# Mutating an antibody Fv against a Terriglobus DUF4160 protein

Target, a DUF4160 domain-containing protein from Terriglobus: MPTILRFGAFRIMIYTDDHGPPHVHATDGSQSASFWLHCAERRASLRARKHMAGQVLSRVQNFIEANVEVLCEAWKEVHQ

Starting Fv: VH: QVQLVESGPGRVKPSQTLSLTCTVSGDSINKFYRYENWIRQPAGKELEWIGRIFGLGIALYNPSLKSRVTISVDRSKNEFSLTLNSVTAADTAVYFCGRWDLSSDNHYWGQGTLVTVSS VL: AIQMTQSPSTLSASVGDRVTITCRASQDIYTGVAWYQQKPGKAPKLLIYDASKLQSGVPTRFSGSGSGTEFTLTISSLQPDDFASYYCQQYFVPSTFGRGTKVEIK

Modelled complex:
Amino acid sequence: MPTILRFGAFRIMIYTDDHGPPHVHATDGSQSASFWLHCAERRASLRARKHMAGQVLSRVQNFIEANVEVLCEAWKEVHQ
Amino acid sequence: QVQLVESGPGRVKPSQTLSLTCTVSGDSINKFYRYENWIRQPAGKELEWIGRIFGLGIALYNPSLKSRVTISVDRSKNEFSLTLNSVTAADTAVYFCGRWDLSSDNHYWGQGTLVTVSS
Amino acid sequence: AIQMTQSPSTLSASVGDRVTITCRASQDIYTGVAWYQQKPGKAPKLLIYDASKLQSGVPTRFSGSGSGTEFTLTISSLQPDDFASYYCQQYFVPSTFGRGTKVEIK
Repeated sequence: MPTILRFGAFRIMIYTDDHGPPHVHATDGSQSASFWLHCAERRASLRARKHMAGQVLSRVQNFIEANVEVLCEAWKEVHQ
Repeated sequence: QVQLVESGPGRVKPSQTLSLTCTVSGDSINKFYRYENWIRQPAGKELEWIGRIFGLGIALYNPSLKSRVTISVDRSKNEFSLTLNSVTAADTAVYFCGRWDLSSDNHYWGQGTLVTVSS
Repeated sequence: AIQMTQSPSTLSASVGDRVTITCRASQDIYTGVAWYQQKPGKAPKLLIYDASKLQSGVPTRFSGSGSGTEFTLTISSLQPDDFASYYCQQYFVPSTFGRGTKVEIK
């Protein structure tokens, strides 16, 4: 699974066998979540959460939203 | 073993274009798993990040250099390149290429190459 | 861009001293910090990644800590080989380095 960005120990990944709508997965090995990418609005929203505390989730989501443009471009490249 | 080697002219005249190439050996340039970076350091001064590129051309630049800098990649040659336009003496520095592997903890640096901007 | 404020800029110390170098990020970067050692004429050498993880082959007297905006590199007992410059780096987009800390013989 390609890692597109890092937020510290968190890897922000796009799974090659997933298909739309655009989304990313975030994990540090023990905590994980996935987020929808709203590419036109430059926003992200929670898709699913496994073993991730709410404080950490907010920090990860803020990072993904700050980088949504790069992640949306990467989504297109991975799934073209 | 992954190695990065900078190459290019050691001297560039003011107002001309600085061009450098980083050749990667021991591993291939990938689409999305690695950042390929350029960094510079003027003598006795701080490290300055110039920019980075994913292997397919998504580039990001230091805002202070953005108007003059281009980073590109040639996957067939396993190379990535730096172009800095309209150079002045302030651009004299040791230039490093670097790879930061997003899927591992490896940070690779070239040895650096001195580029002097002078008449 | 995320600013990395590194202090001190110069530090005088003796062999055996405990040395502490600090970086402060202008916004939350979680653990996205690397620490490098650089000697004159050489490329930087990675010491610490992800704020606290020791790179393979680096002596255990080096340690890192921090999360969020405050980060610290510590050398528990300074050795002769440790007189060098040290840099923190955040590897977000765009990446930035601290201004460096030169560790000198007292």

The starting Fv meets the target's N-terminal strands and loops, from P2 to F10, and the helical residues R59 and F63. Numbering is sequential along each chain. Antibody residues are marked VH or VL, and unmarked residues are the target's. All structures and binding outcomes here are computed, with no measurements behind them. Each mutant is compared with the template, the best design so far.

## VL D28E

What does lengthening this CDR-L1 acid do?

Prediction: The mutant is predicted to bind more weakly. VL D28 forms a salt bridge with R59, but with glutamate no reliable pose emerges. The charge is unchanged, so reach or flexibility may matter. VL D28 stays.

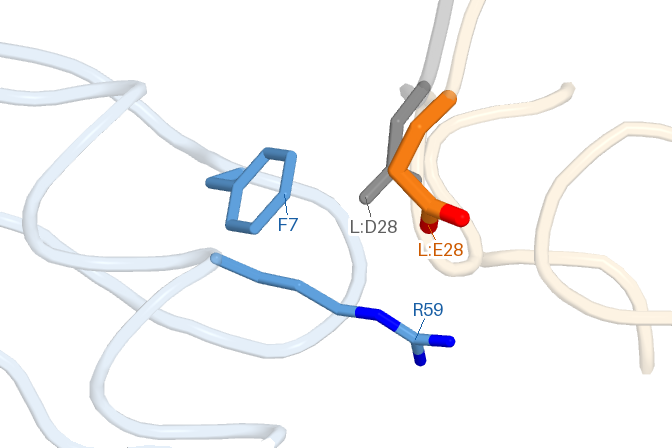
VL D28E near target F7 and R59, with the old side chain gray, the new one orange and target residues blue. Dashes in these pictures mark polar contacts in a single prediction; the text counts only contacts that most of the models share.

## VH F32I/Y33L

How do aliphatic side chains fare in place of these CDR-H1 aromatics?

Prediction: The pair is computed to be unfavorable. VH F32 rests against P2, while VH Y33 only grazes M1 and T3. The mutant cannot be placed with confidence. Losing a ring against proline could be responsible, but the mutations are not tested separately. Neither is kept.

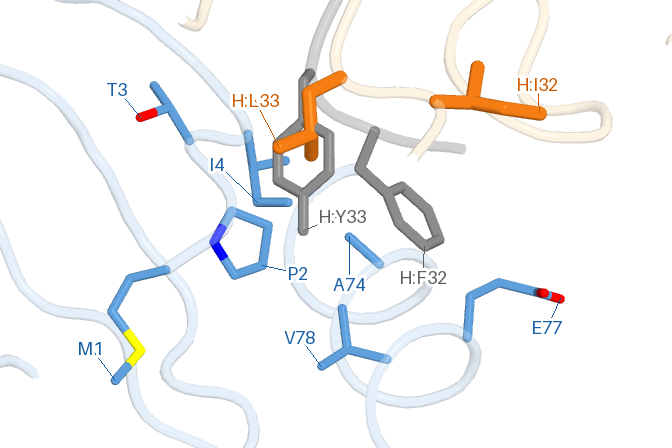
VH F32I/Y33L laid onto the template's pose, near target M1, P2, T3 and I4.

## VL D50Q

What follows when this CDR-L2 acid becomes a longer amide?

Prediction: The effect is predicted to be negative. VL D50 pairs with R6 and lies against A9. Glutamine cannot form that salt bridge, and the mutant's pose is uncertain. The template is unchanged.

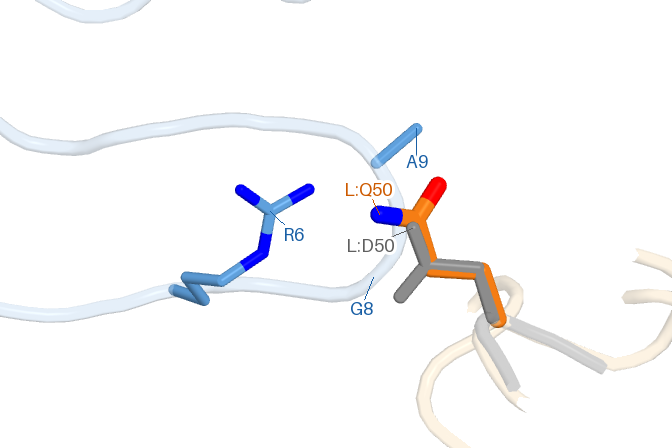
VL D50Q with target R6, G8 and A9.

## VL Y30F

What happens when this CDR-L1 tyrosine loses its hydroxyl?

Prediction: The mutation is predicted to be deleterious. VL Y30 packs against F7, F10 and R59, whereas the mutant finds no dependable pose. The hydroxyl has no identified hydrogen-bond partner here, so the contacts leave the loss unexplained. Tyrosine stays.

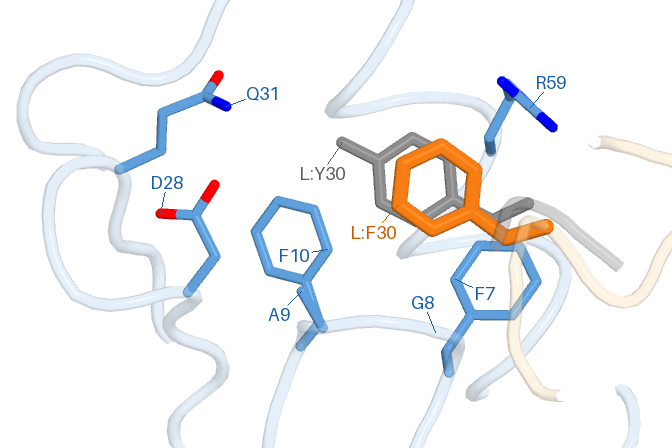
VL Y30F with target residues including F7, F10 and R59.

## VL D50S

How does a small hydroxyl side chain fare at VL 50?

Prediction: The modelled interface deteriorates, and the mutation is dropped. Serine, like glutamine, gives up the charge pairing with R6 and yields no trustworthy pose. This template may depend on that salt bridge to hold its position.

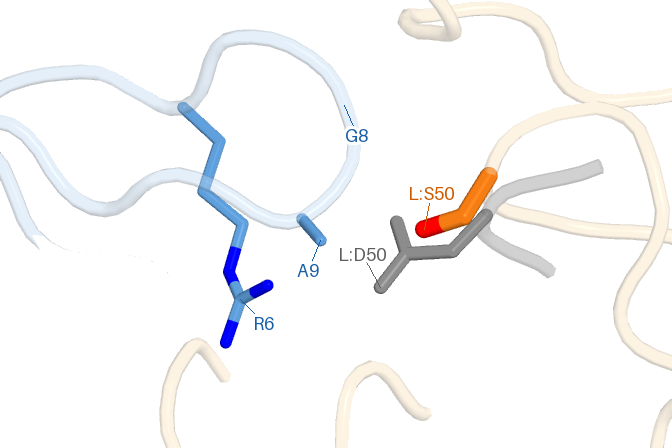
VL D50S with target R6, G8 and A9.

## VL G32E

What does replacing a CDR-L1 glycine with glutamate do?

Prediction: The mutant is predicted to bind more tightly and becomes the template. Glycine only brushes G8. Glutamate packs against F7 and hydrogen-bonds to the G8 backbone, plausibly filling unused space with its carbon stem while its tip accepts the bond.

The pose also shifts. VH Y35 reaches L5, and VL F92 gains packing on A66 and a backbone hydrogen bond to N67. In exchange, VH L102 leaves T3, VL Y30 leaves F10, and VL T31 loses its bond to the A9 backbone.

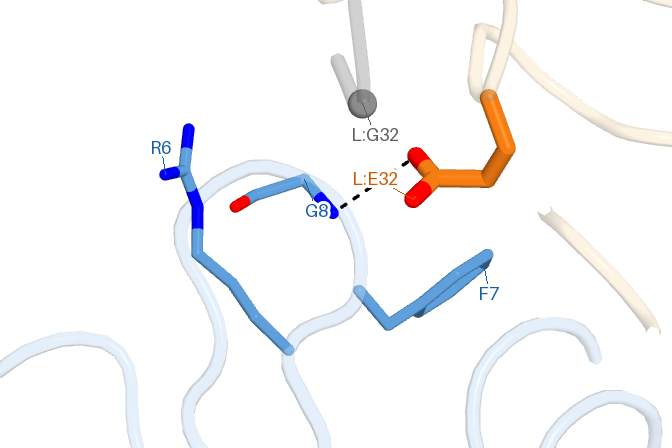
VL G32E with target R6, F7 and G8.

## VH S103G / VL Y30F

What results from pairing a CDR-H3 glycine with phenylalanine at VL 30?

Prediction: The combination is predicted to be neutral and is not adopted. VH 103 loses only a glancing contact with R11, and VL F30 packs against F7 and R59 as tyrosine does. The hydroxyl, whose removal was unfavorable earlier, seems dispensable in this pose, although the accompanying mutation could mask a cost.

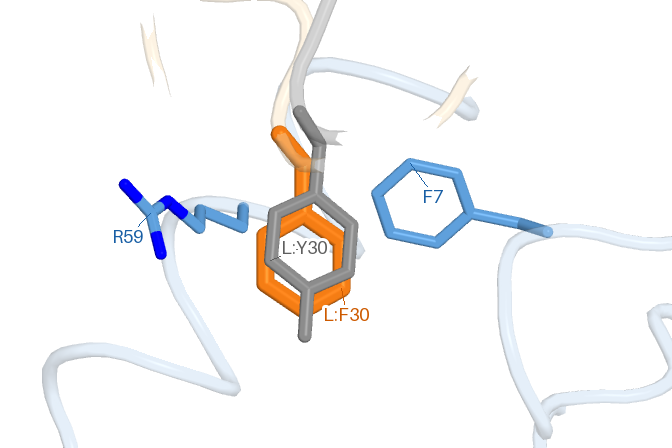
VL Y30F with target F7 and R59.

## VL Y30L

How does leucine compare with tyrosine at VL 30?

Prediction: The predicted effect is strongly negative. The template's ring lies against F7 and R59, but leucine leaves the complex without a credible pose. A branched side chain probably fits poorly against an aromatic ring and an arginine, both of which suit a flat partner. Tyrosine is retained.

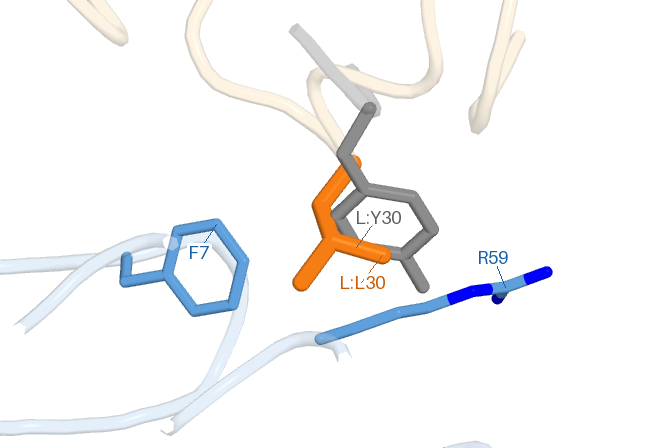
VL Y30L with target F7 and R59.

## VL Y30G

What happens with no side chain at VL 30?

Prediction: The mutation is computed to be unfavorable and is discarded. Packing against F7 and R59 dwindles to faint contact. The penalty is smaller than for leucine, suggesting that an ill-fitting side chain can cost more than a gap.

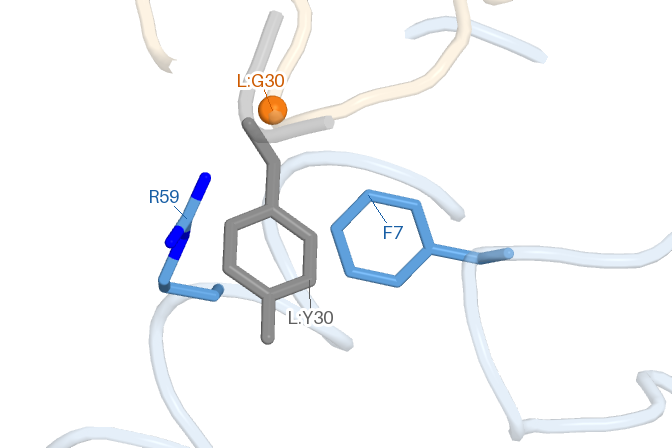
VL Y30G with target F7 and R59.

## VH L102V / VL Y49F

What comes of trimming a CDR-H3 leucine and a framework tyrosine together?

Prediction: The modelled interface is essentially unchanged, so the template stands. Valine at VH 102 packs against R6 as leucine does, and VL 49 has no persistent target contact in either form. The atoms removed appear to contribute little.

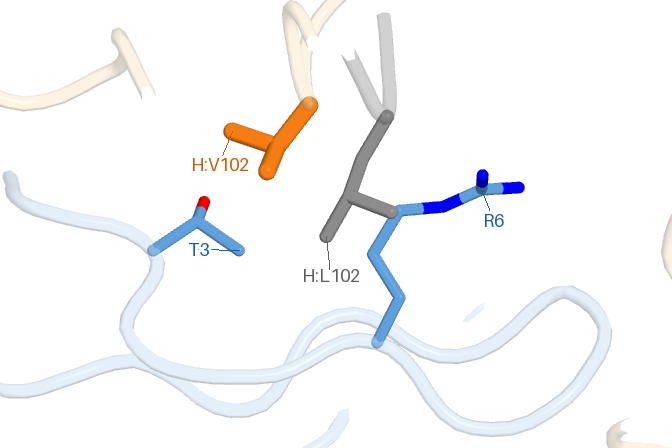
VH L102V with target T3 and R6.

## VL D50I

How does a hydrophobic side chain fare at VL 50?

Prediction: The mutation is predicted to be neutral and is not carried forward. The salt bridge with R6 disappears, and isoleucine packs against G8 instead. That packing may compensate, or the shifted pose may rely less on the bridge. Glutamine and serine were tried on the earlier template, so these explanations cannot be separated.

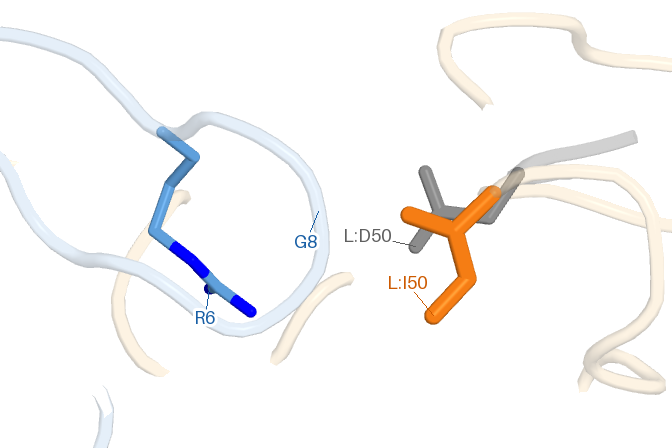
VL D50I with target R6 and G8.

## VH R34Y/F54L

What does tyrosine in CDR-H1 together with leucine in CDR-H2 do?

Prediction: The modelled interface improves, and this mutant becomes the template. VH 34 makes no lasting target contact as either arginine or tyrosine. VH F54 packs against I4 and V70, whereas leucine only skims I4. These contacts do not explain the gain. The loops may settle differently, but neither mutation can be credited alone.

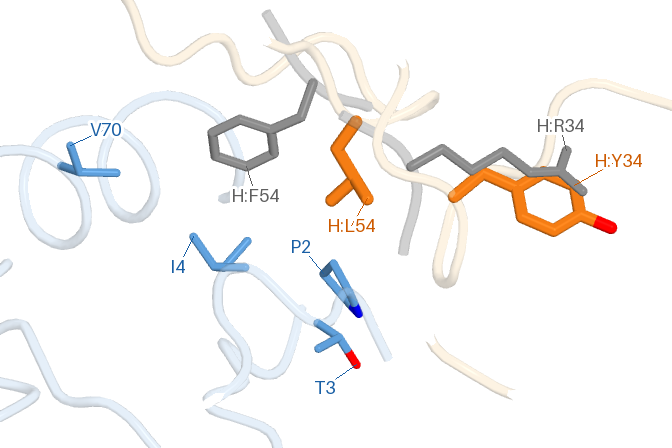
VH R34Y/F54L with target P2, T3, I4 and V70.

## VH L60N/L102I

What follows from an amide in CDR-H2 and a leucine isomer in CDR-H3?

Prediction: The mutant is predicted to bind more weakly, and both leucines stay. VH L60 packs against V70, a contact asparagine loses. VH 102 trades a backbone hydrogen bond to R11 for one to R6, and packs against L5 and R6.

Elsewhere, VH I58 moves from A74 and E77 to V70, and VL F92 leaves A66. VL D28 gains a salt bridge with R59, and VL D50 packs against G8. Reduced packing on the helical surface may outweigh these gains, though neither mutation is isolated.

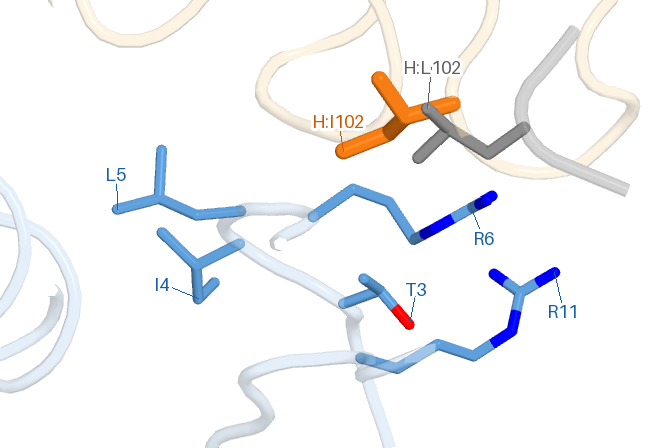
VH L102I with target residues including L5, R6 and R11.

## VH D105Q

What happens when this CDR-H3 acid becomes glutamine?

Prediction: The mutation is computed to be unfavorable. VH D105 forms a salt bridge with R6. Glutamine still packs against that arginine and hydrogen-bonds to it, but a neutral amide apparently cannot replace the charge attraction. Aspartate is kept.

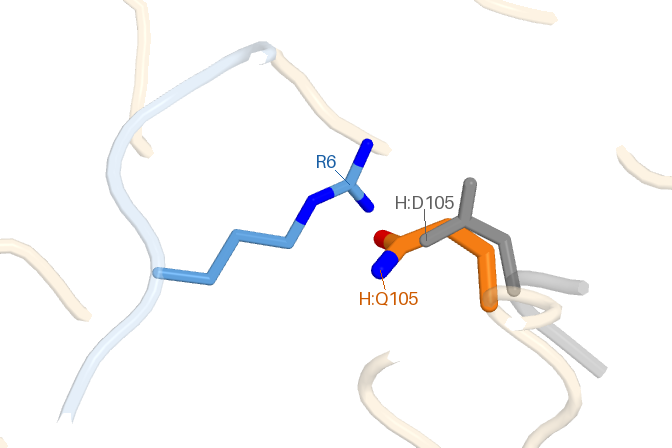
VH D105Q with target R6.

## VL F92V

How does valine compare with phenylalanine at this CDR-L3 position?

Prediction: The mutation is predicted to be strongly deleterious and is rejected. VL F92 packs against F7, F63 and A66, and its backbone hydrogen-bonds to N67. With valine, no pose can be assigned confidently. It is probably too short to span this hydrophobic patch between strand and helix.

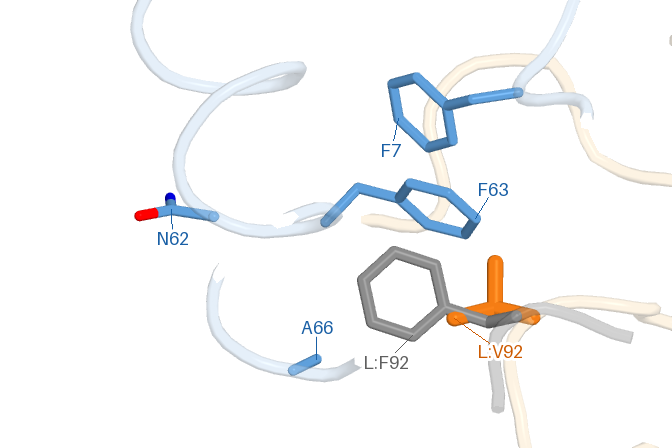
VL F92V with target F7, N62, F63 and A66.

## VL Y30H

What does a smaller, more polar ring do at VL 30?

Prediction: The modelled interface deteriorates sharply, so tyrosine remains. In this template VL Y30 packs against F7 and R59 and also hydrogen-bonds to N62. Histidine keeps the packing but loses the bond. Its polarity may also suit F7 poorly, though the contacts do not fully explain so large a penalty.

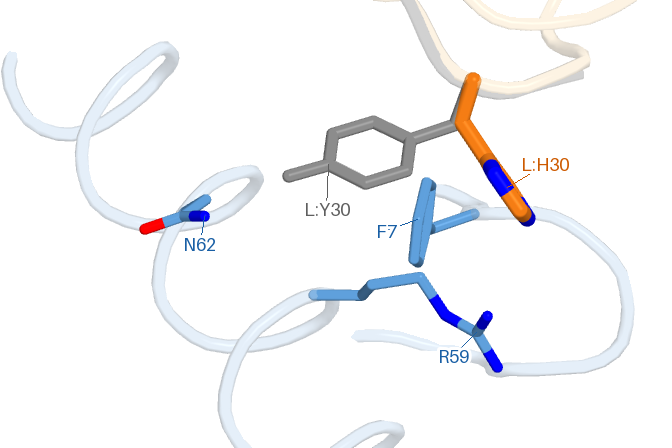
VL Y30H with target F7, R59 and N62.

## The final design

The best design carries VL G32E and VH R34Y/F54L. It is predicted to bind far more tightly than the starting Fv, with moderate confidence in the modelled interface.

Final Fv: VH: QVQLVESGPGRVKPSQTLSLTCTVSGDSINKFYYYENWIRQPAGKELEWIGRILGLGIALYNPSLKSRVTISVDRSKNEFSLTLNSVTAADTAVYFCGRWDLSSDNHYWGQGTLVTVSS VL: AIQMTQSPSTLSASVGDRVTITCRASQDIYTEVAWYQQKPGKAPKLLIYDASKLQSGVPTRFSGSGSGTEFTLTISSLQPDDFASYYCQQYFVPSTFGRGTKVEIK

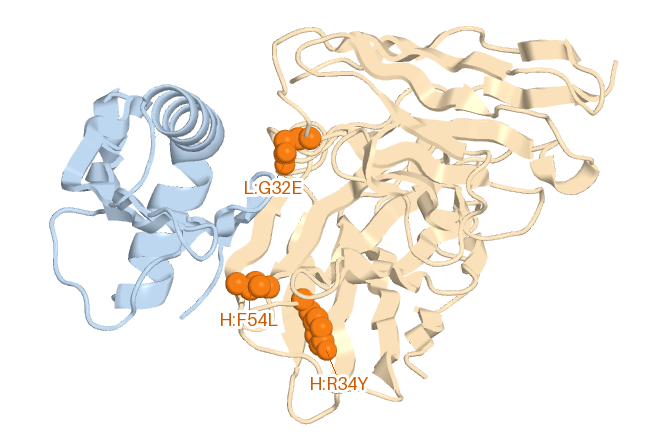
The final complex, with the target pale blue, the Fv pale orange and side chains that differ from the start as orange spheres.

## What the target wants from a binder

The predictions favor large aromatic side chains around F7: phenylalanine at VL 92, reaching F63 and A66, and tyrosine at VL 30, reaching R59 and N62. Phenylalanine at VL 30 is tolerated in only one of its two settings. Glutamate at VL 32 adds packing on F7 and a bond to the G8 backbone.

At R6 they favor negative charge, most clearly aspartate at VH 105. Aspartate also suits VL 50, although isoleucine does about as well in the shifted pose.

VH supplies further hydrophobic contact, with VH F32 on P2, VH L60 on V70 and VH I58 on A74 and E77, while VH Y35 bonds to the backbone of I4 and R6. None of these is tested alone, and VH R34Y/F54L is supported only as a pair.

The predictions argue against valine at VL 92, leucine, histidine or glycine at VL 30, and glutamine at VH 105. On the starting template, they also disfavor glutamate at VL 28 and neutral polar residues at VL 50.